The target is a DUF3127 domain-containing protein from Bacteroidota, and the sequence used here may be just one domain of it.

Target sequence: MDIAGKIIQILPEVGGQSAKGPWKKQEFIIETQEQFPKKVCLSNWNDKVVLTQAMIGSDVQASINLESREYNGRWYTEIRVWKMESMASGSSSSQQMPPPPTDIPPLSEETDLDDMPF

The site is a set of strands and adjoining loops, where the target's Trp23, Trp45, Tyr71 and Tyr76 lie among charged and polar side chains. The binder is a nanobody, numbered sequentially along its chain rather than by an antibody scheme.

Starting nanobody: QVQLVESGGGLVQAGGSLRLSCAASGSIGFIYVTGWYRQAPGKQRELVATIDYRGYIDYADSVKGRFTISRDNAKNTVYLQMNSLKPEDTAVYYCRHIALLDDDPEDYWGQGTQVTVSS

Backbone model:
Amino acid sequence: MDIAGKIIQILPEVGGQSAKGPWKKQEFIIETQEQFPKKVCLSNWNDKVVLTQAMIGSDVQASINLESREYNGRWYTEIRVWKMESMASGSSSSQQMPPPPTDIPPLSEETDLDDMPF
Amino acid sequence: QVQLVESGGGLVQAGGSLRLSCAASGSIGFIYVTGWYRQAPGKQRELVATIDYRGYIDYADSVKGRFTISRDNAKNTVYLQMNSLKPEDTAVYYCRHIALLDDDPEDYWGQGTQVTVSS
């Protein structure tokens, strides 16, 4: 199952040890691009996908597994990501194209002359 | 091996207070629900309180307003503060951790701690 949206927040990573070795879990929030956007919290276990702070603002398509478990009349749902891709080259919605990987931030104004360092 | 260790039980007079603690010994996955249960002599084990990883809390009707469950994430410990204790609260109290490791559930119980409330 797939879900698409913009990463708006990456939550703190938690981790520990288990009988099967170390583990970690990191949640992140995507916002769907609908008339009334929805926020969805996804779980990334053991770095199954790459998550970095620089990805906030990126449009992604995440492949997810949904599972709910019940305890004492309350249902707990995990939305586990197992694959995630940038929404590249879409193209048409005049939105965010995938960032061209070569654009250099204009902090250097361009150029190399400002890069004359020590 | 994972073992849950309860402490803080004992003998107390009616109207008194006790604070139970539950700490995990060993390696455990991500704890998403912790529960306190109790079993009085001749009765079935019953749920007393739960706290989940988001901080959502539930109580049995018989203890609402008197018992408070809480969690200290820095110490990885869950507490049950029991106030205004009554003789009918006399039981062995057990903690239970429901944990998850990716998609593998883990379910752990403590050995229990005795709470005795005298009239």

All structures and effects described here come from computational prediction, not measurement. Each candidate carries edits to the nanobody and is compared with the baseline, the best design so far.

## Candidate 1

Here I28K/Y32E is examined, and predicted binding is greatly diminished. In CDR1, the backbone of Ile28 hydrogen-bonds to the target's Gln17 and Trp23, while Tyr32 rests against the target's Tyr76. The variant has no reliable modelled position on the target. Charges may suit these spots poorly, but either edit could be responsible.

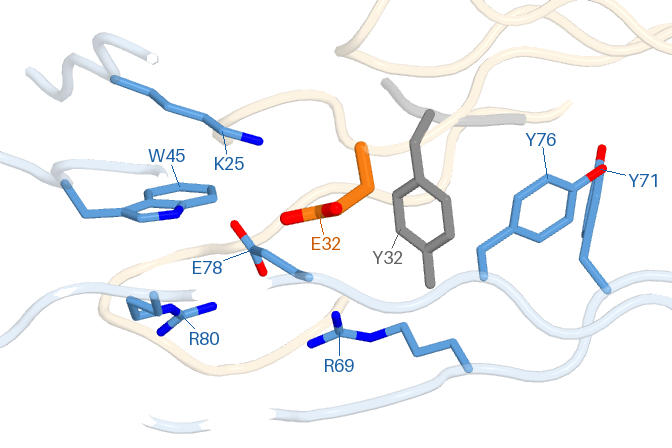
Y32E, with the old side chain gray, the new one orange and target residues, including Tyr71 and Tyr76, blue. Throughout, dashed lines are the polar contacts of just the one model drawn; the text counts only contacts that most of the models share.

## Candidate 2

With S27H/V33K, binding is expected to fall far below the baseline. Ser27 lies against the target's Gln17 and Ser18, and Val33 against its Tyr76. Both replacements are larger, so crowding is plausible, though the complex is too uncertain to show it.

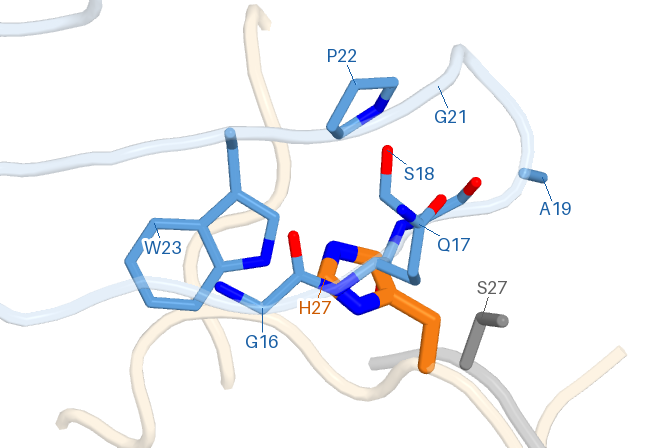
S27H laid onto the earlier design's pose, near target Gln17, Ser18 and Trp23.

## Candidate 3

G29Y/L101D/D102E is predicted to be strongly unfavorable. Gly29 grazes the target's Trp23. In CDR3, Leu101 meets the target's Ser18, Lys20 and Trp23, and Asp102 touches its Trp45 and pairs with its Arg80. No dependable arrangement emerges, so the three edits cannot be judged separately.

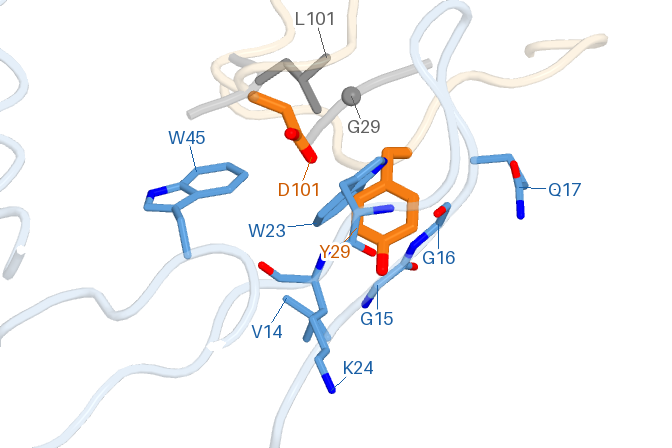
L101D and G29Y laid onto the earlier design's pose, near target Gln17, Trp23 and Trp45.

## Candidate 4

The model says R54Q/D58E/D102L leaves the interface about as strong as before. In CDR2, Gln54 gives up Arg54's contact with the target's Tyr76, and Glu58 loses Asp58's salt bridge to the target's Arg74. The binder's Asp52 picks up that arginine, which may compensate. Leu102 still touches the target's Trp45 and Arg80, without a charge pair. The starting design remains the baseline.

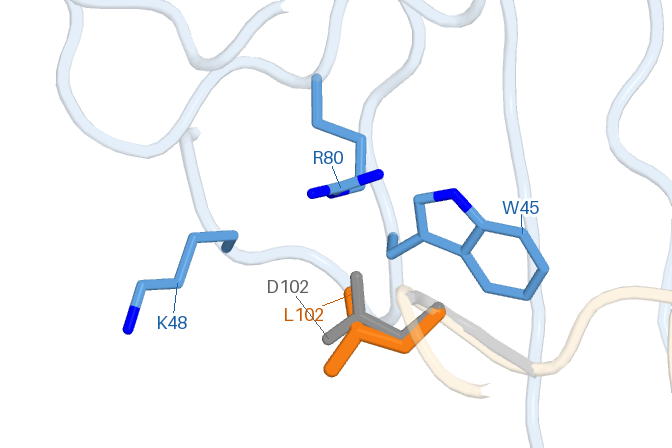
D102L beside target Trp45, Lys48 and Arg80.

## Candidate 5

For S27L/F30E, the computed verdict is severely destabilizing. Phe30 normally nestles against the target's Val14, Trp23 and Lys25, and the variant finds no convincing placement. A carboxylate is probably a poor substitute for a ring on this largely nonpolar patch, although the bulkier Leu27 may also matter.

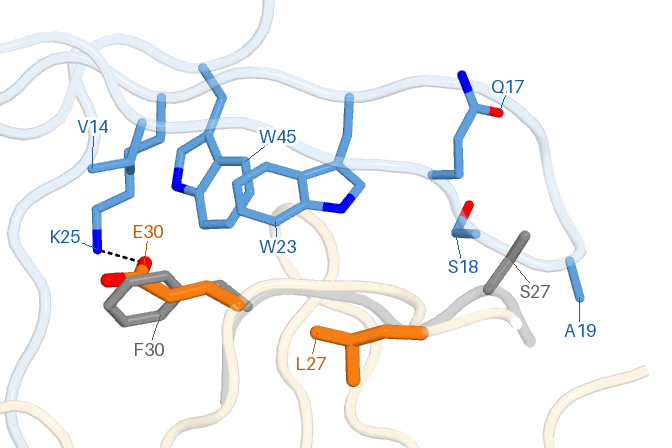
F30E and S27L near target Val14, Gln17, Trp23 and Lys25.

## Candidate 6

Here L100N/P105Y is examined, and predicted binding is enhanced. Leu100 merely leans on the target's Glu78, whereas Asn100 hydrogen-bonds to it and reaches the target's Trp45. An amide is a natural partner for a carboxylate. Tyr105 keeps proline's contact with the target's Arg69, the binder shifts, and its Asp102 gains a salt bridge to the target's Lys48. This candidate becomes the baseline.

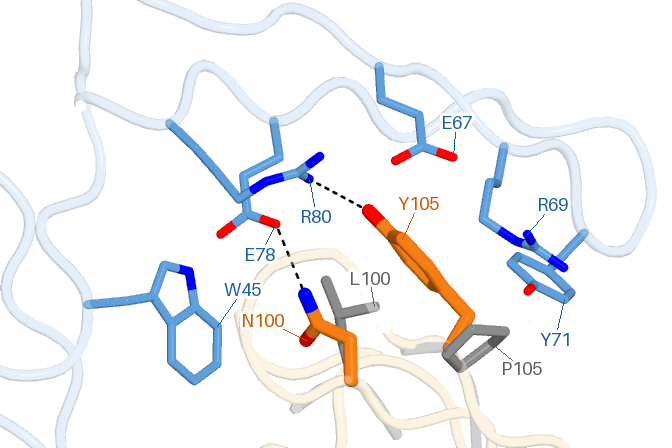
P105Y and L100N near target Trp45, Arg69 and Glu78.

## Candidate 7

Once S27H/G29F/I98Y is introduced, binding is expected to drop sharply. The edits add rings beside the target's Gln17 and Ser18, its Trp23 and its Tyr71, respectively. The model cannot place the variant with confidence, perhaps because there is too little room.

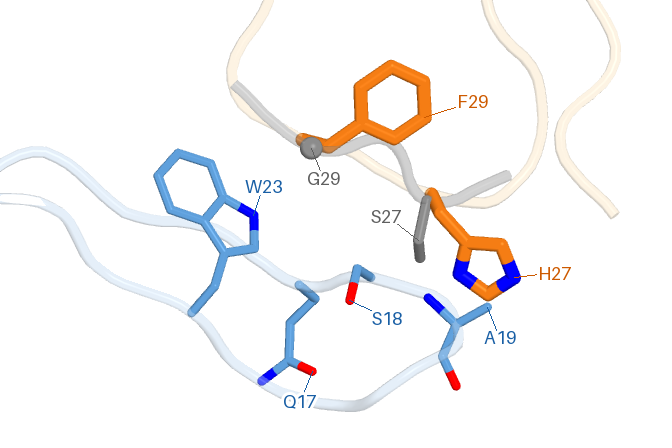
S27H and G29F near target Gln17, Ser18 and Trp23.

## Candidate 8

I98V/L101D/D102E is predicted to be strongly favorable. Val98 retains contact with the target's Tyr71, which now also meets the binder's Tyr37 and Thr50. Asp101 keeps leucine's contacts with the target's Ser18 and Trp23, adds a hydrogen bond to that serine and reaches the positively charged Lys20. Glu102 holds the target's Trp45 and Lys48 but loses the Arg80 salt bridge.

All three edits carry forward. Two also appear in candidate 3, suggesting that G29Y or the earlier background is the problem there.

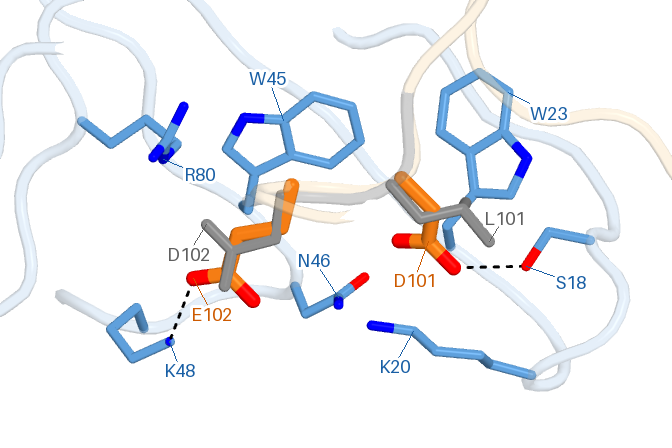
L101D and D102E near target Ser18, Lys20, Trp45 and Lys48.

## Candidate 9

The model says V33Q/N100L/D101I greatly weakens the interface. Leu100 cannot hydrogen-bond to the target's Glu78, and Ile101 loses the bond to its Ser18 along with contact with its Lys20 and Trp23. The binder shifts, and Gln33 touches the target's Tyr71 but not its Tyr76. The lost polar pairings are a likely cause.

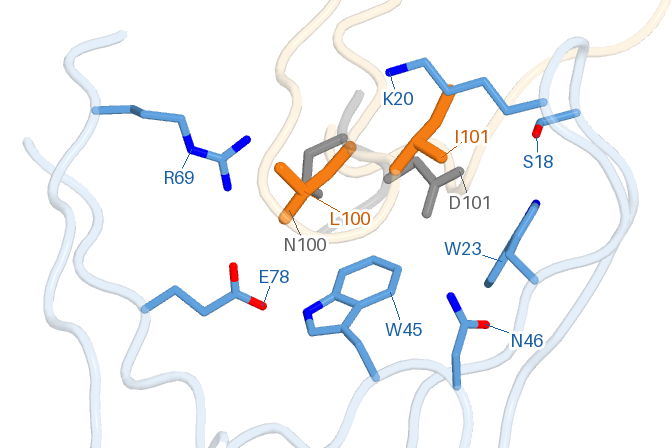
D101I and N100L near target Ser18, Lys20, Trp45 and Glu78.

## Candidate 10

For E102D/Y105P, which restores two starting residues, the computed verdict is destabilizing. Asp102 regains the salt bridge to the target's Arg80, but Pro105 only brushes the target's Arg69, where tyrosine covers both Arg69 and Glu67. An extra charge pair does not guarantee a better design.

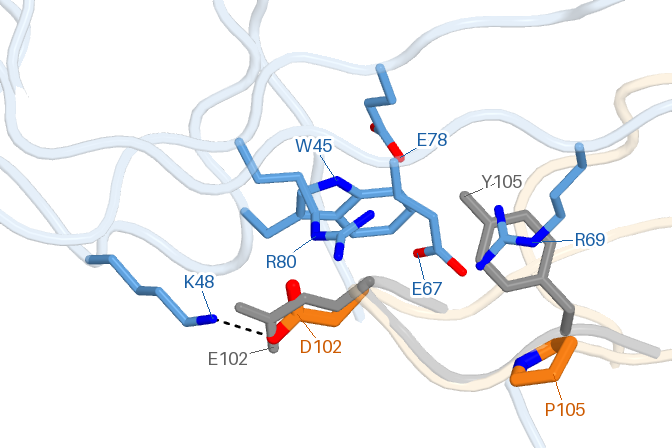
E102D and Y105P near target Lys48, Glu67, Arg69 and Arg80.

## Candidate 11

Here F30I/D101M is examined, and predicted binding is much diminished. The edits remove the ring beside the target's Val14, Trp23 and Lys25, and the carboxylate that bonds to its Ser18. No trustworthy complex results, suggesting that hydrophobicity alone is not enough in at least one of these places.

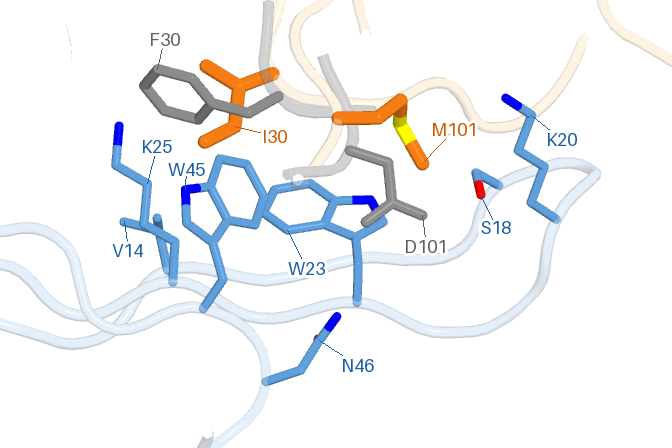
F30I and D101M near target Val14, Ser18, Lys20 and Trp23.

## Candidate 12

With Y32I/V33Q, binding is expected to rise above the baseline. Ile32 touches the target's Tyr71 as well as its Tyr76. Where valine offers only nonpolar contact, Gln33 hydrogen-bonds to the target's Asn72, Tyr76 and Tyr71 backbone. The binder's Tyr53 and Thr50 reach the target's Tyr76 and Asn72, respectively, though some other contacts with Tyr71 disappear.

This is the new baseline. Gln33 makes none of these bonds in candidate 9, so its value probably depends on its neighbors.

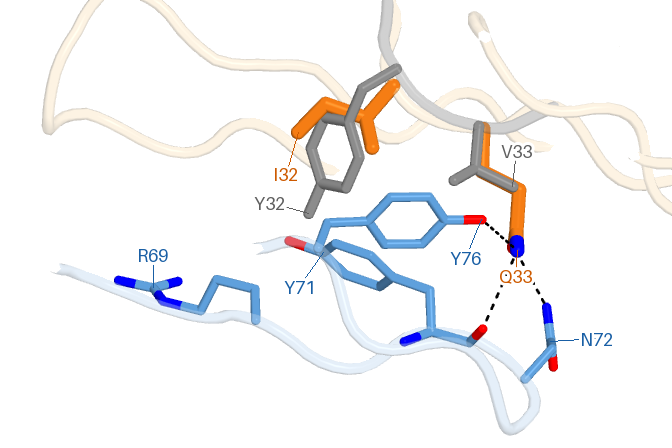
V33Q and Y32I near target Tyr71, Asn72 and Tyr76.

## Candidate 13

G29N/D52Y is predicted to be highly unfavorable. Asn29 gains a hydrogen bond to the target's Ser18, but Tyr52 loses aspartate's bond to the target's Tyr76, and the binder's Gln33 loses its hydrogen bonds too. New contacts elsewhere apparently cannot make up for that network.

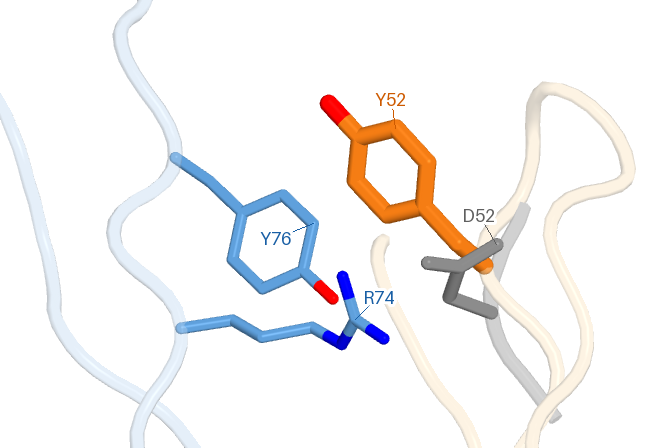
D52Y beside target Arg74 and Tyr76.

## Candidate 14

The model says S27F/Q33P/V98I severely weakens the interface. Proline cannot make glutamine's bonds to the target's Tyr71, Asn72 and Tyr76, while the other edits add bulk near its Gln17 and Tyr71. The binder's placement becomes too uncertain to apportion blame.

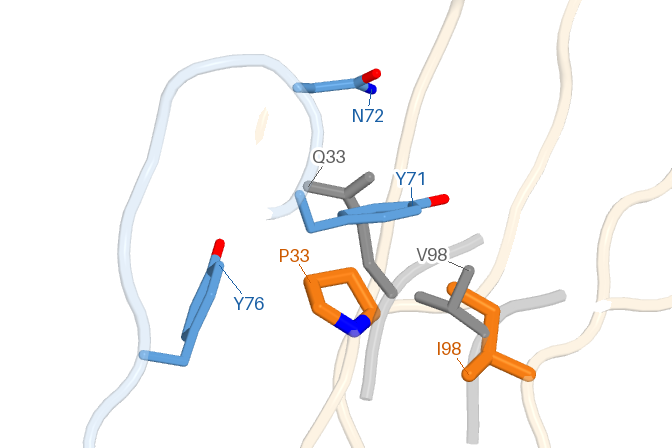
Q33P and V98I near target Tyr71, Asn72 and Tyr76.

## Candidate 15

For F30Y/Y105D, the computed verdict is destabilizing. Tyr30 preserves phenylalanine's contacts. Asp105 forms a salt bridge with the target's Arg69, but sits near its like-charged Glu67 and lacks the hydrogen bond that Tyr105 now makes to its Arg80. The binder's Asn100 also lets go of the target's Glu78. These changes point toward Y105D, without isolating it.

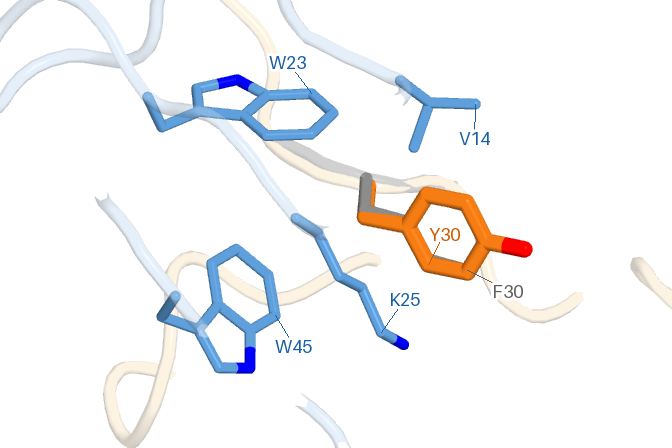
F30Y beside target Val14, Trp23, Lys25 and Trp45.

## Candidate 16

Here V98I/N100V is examined, and predicted binding is diminished. Ile98 still meets the target's Tyr71 and Val100 its Trp45, but valine cannot hydrogen-bond to its Glu78. The binder's Tyr105 also trades the target's Glu67 and Arg80 for Tyr71, so the cost may spread along CDR3.

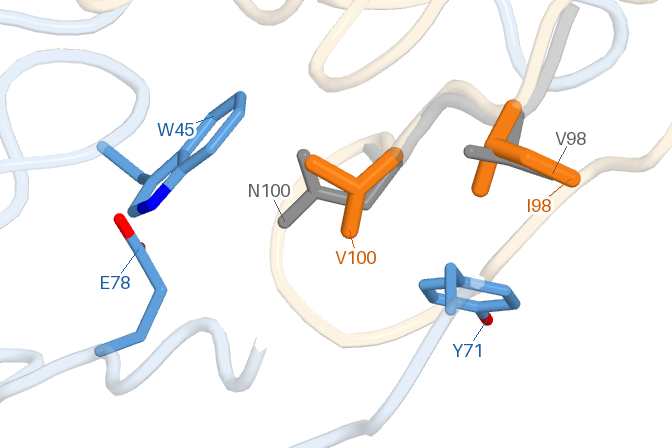
N100V and V98I near target Trp45, Tyr71 and Glu78.

## Candidate 17

Under G29K/D52L, binding is expected to decrease steeply. Lysine puts a long side chain where glycine skims the target's Gln17, Ser18 and Trp23, and leucine cannot reproduce Asp52's hydrogen bond to the target's Tyr76. Either could explain why the model settles on no reliable complex.

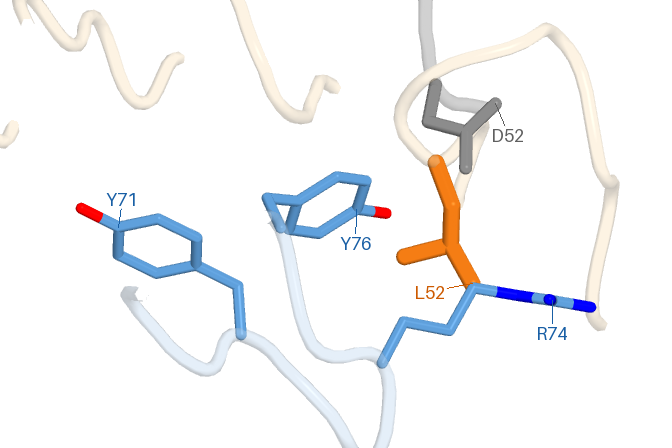
D52L laid onto the earlier design's pose, near target Tyr71, Arg74 and Tyr76.

## Candidate 18

I32T/Y105V is predicted to be very unfavorable. Thr32 loses the target's Tyr76 and scarcely reaches its Tyr71. Val105 contacts the target's Arg69 and Tyr71 but gives up Glu67 and Arg80, and the binder's Asn100 again loses its bond to the target's Glu78. The smaller side chains seem to leave both loops less well supported.

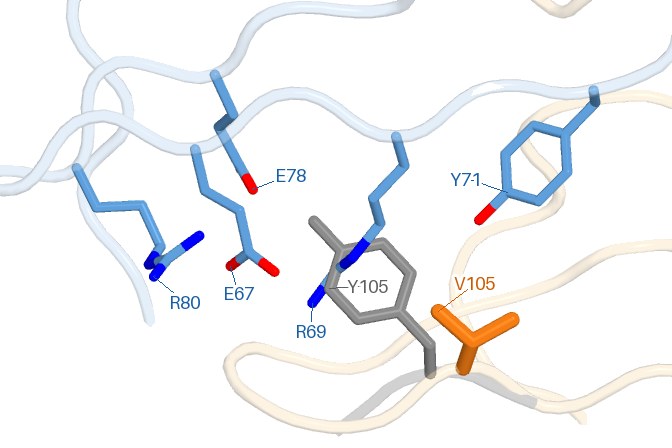
Y105V near target Glu67, Arg69, Tyr71 and Arg80.

## The resulting design

The best design overall is candidate 12, carrying Y32I/V33Q/I98V/L100N/L101D/D102E/P105Y. Its interface is modelled with confidence, and its predicted binding is far better than that of the start.

Final nanobody: QVQLVESGGGLVQAGGSLRLSCAASGSIGFIIQTGWYRQAPGKQRELVATIDYRGYIDYADSVKGRFTISRDNAKNTVYLQMNSLKPEDTAVYYCRHVANDEDDYEDYWGQGTQVTVSS

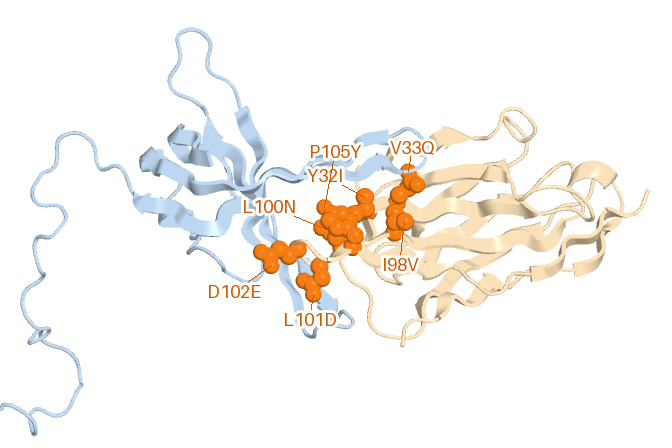
The whole final complex, with the target pale blue, the binder pale orange and side chains that differ from the start as orange spheres.

Because the edits always come in groups, preferences at single positions are inferences. In CDR1, the predictions favor Phe30 against the target's Val14, Trp23 and Lys25, with the backbone of Ile28 bonded alongside. Around the target's Tyr71, Asn72 and Tyr76, they favor nonpolar Ile32 and compact Val98, together with hydrogen bonding from Gln33 and Asp52. Binder positions 54 and 58 appear more tolerant.

In CDR3, the predictions favor polar side chains matched to specific target partners: Asn100 for Glu78, Asp101 for Ser18 and Lys20, and Glu102 for Lys48 beside Trp45. The binder's Asp104 also pairs with the target's Lys20, while the large polar ring of Tyr105 spans the target's Glu67, Arg69 and Arg80.

The predictions argue against enlarging the binder's Ser27 or Gly29, since every candidate that does so fares far worse. They also disfavor removing the ring at position 30, swapping the hydrogen-bonding groups at 33, 52, 100 or 101 for nonpolar ones, and putting a small or acidic residue at 105.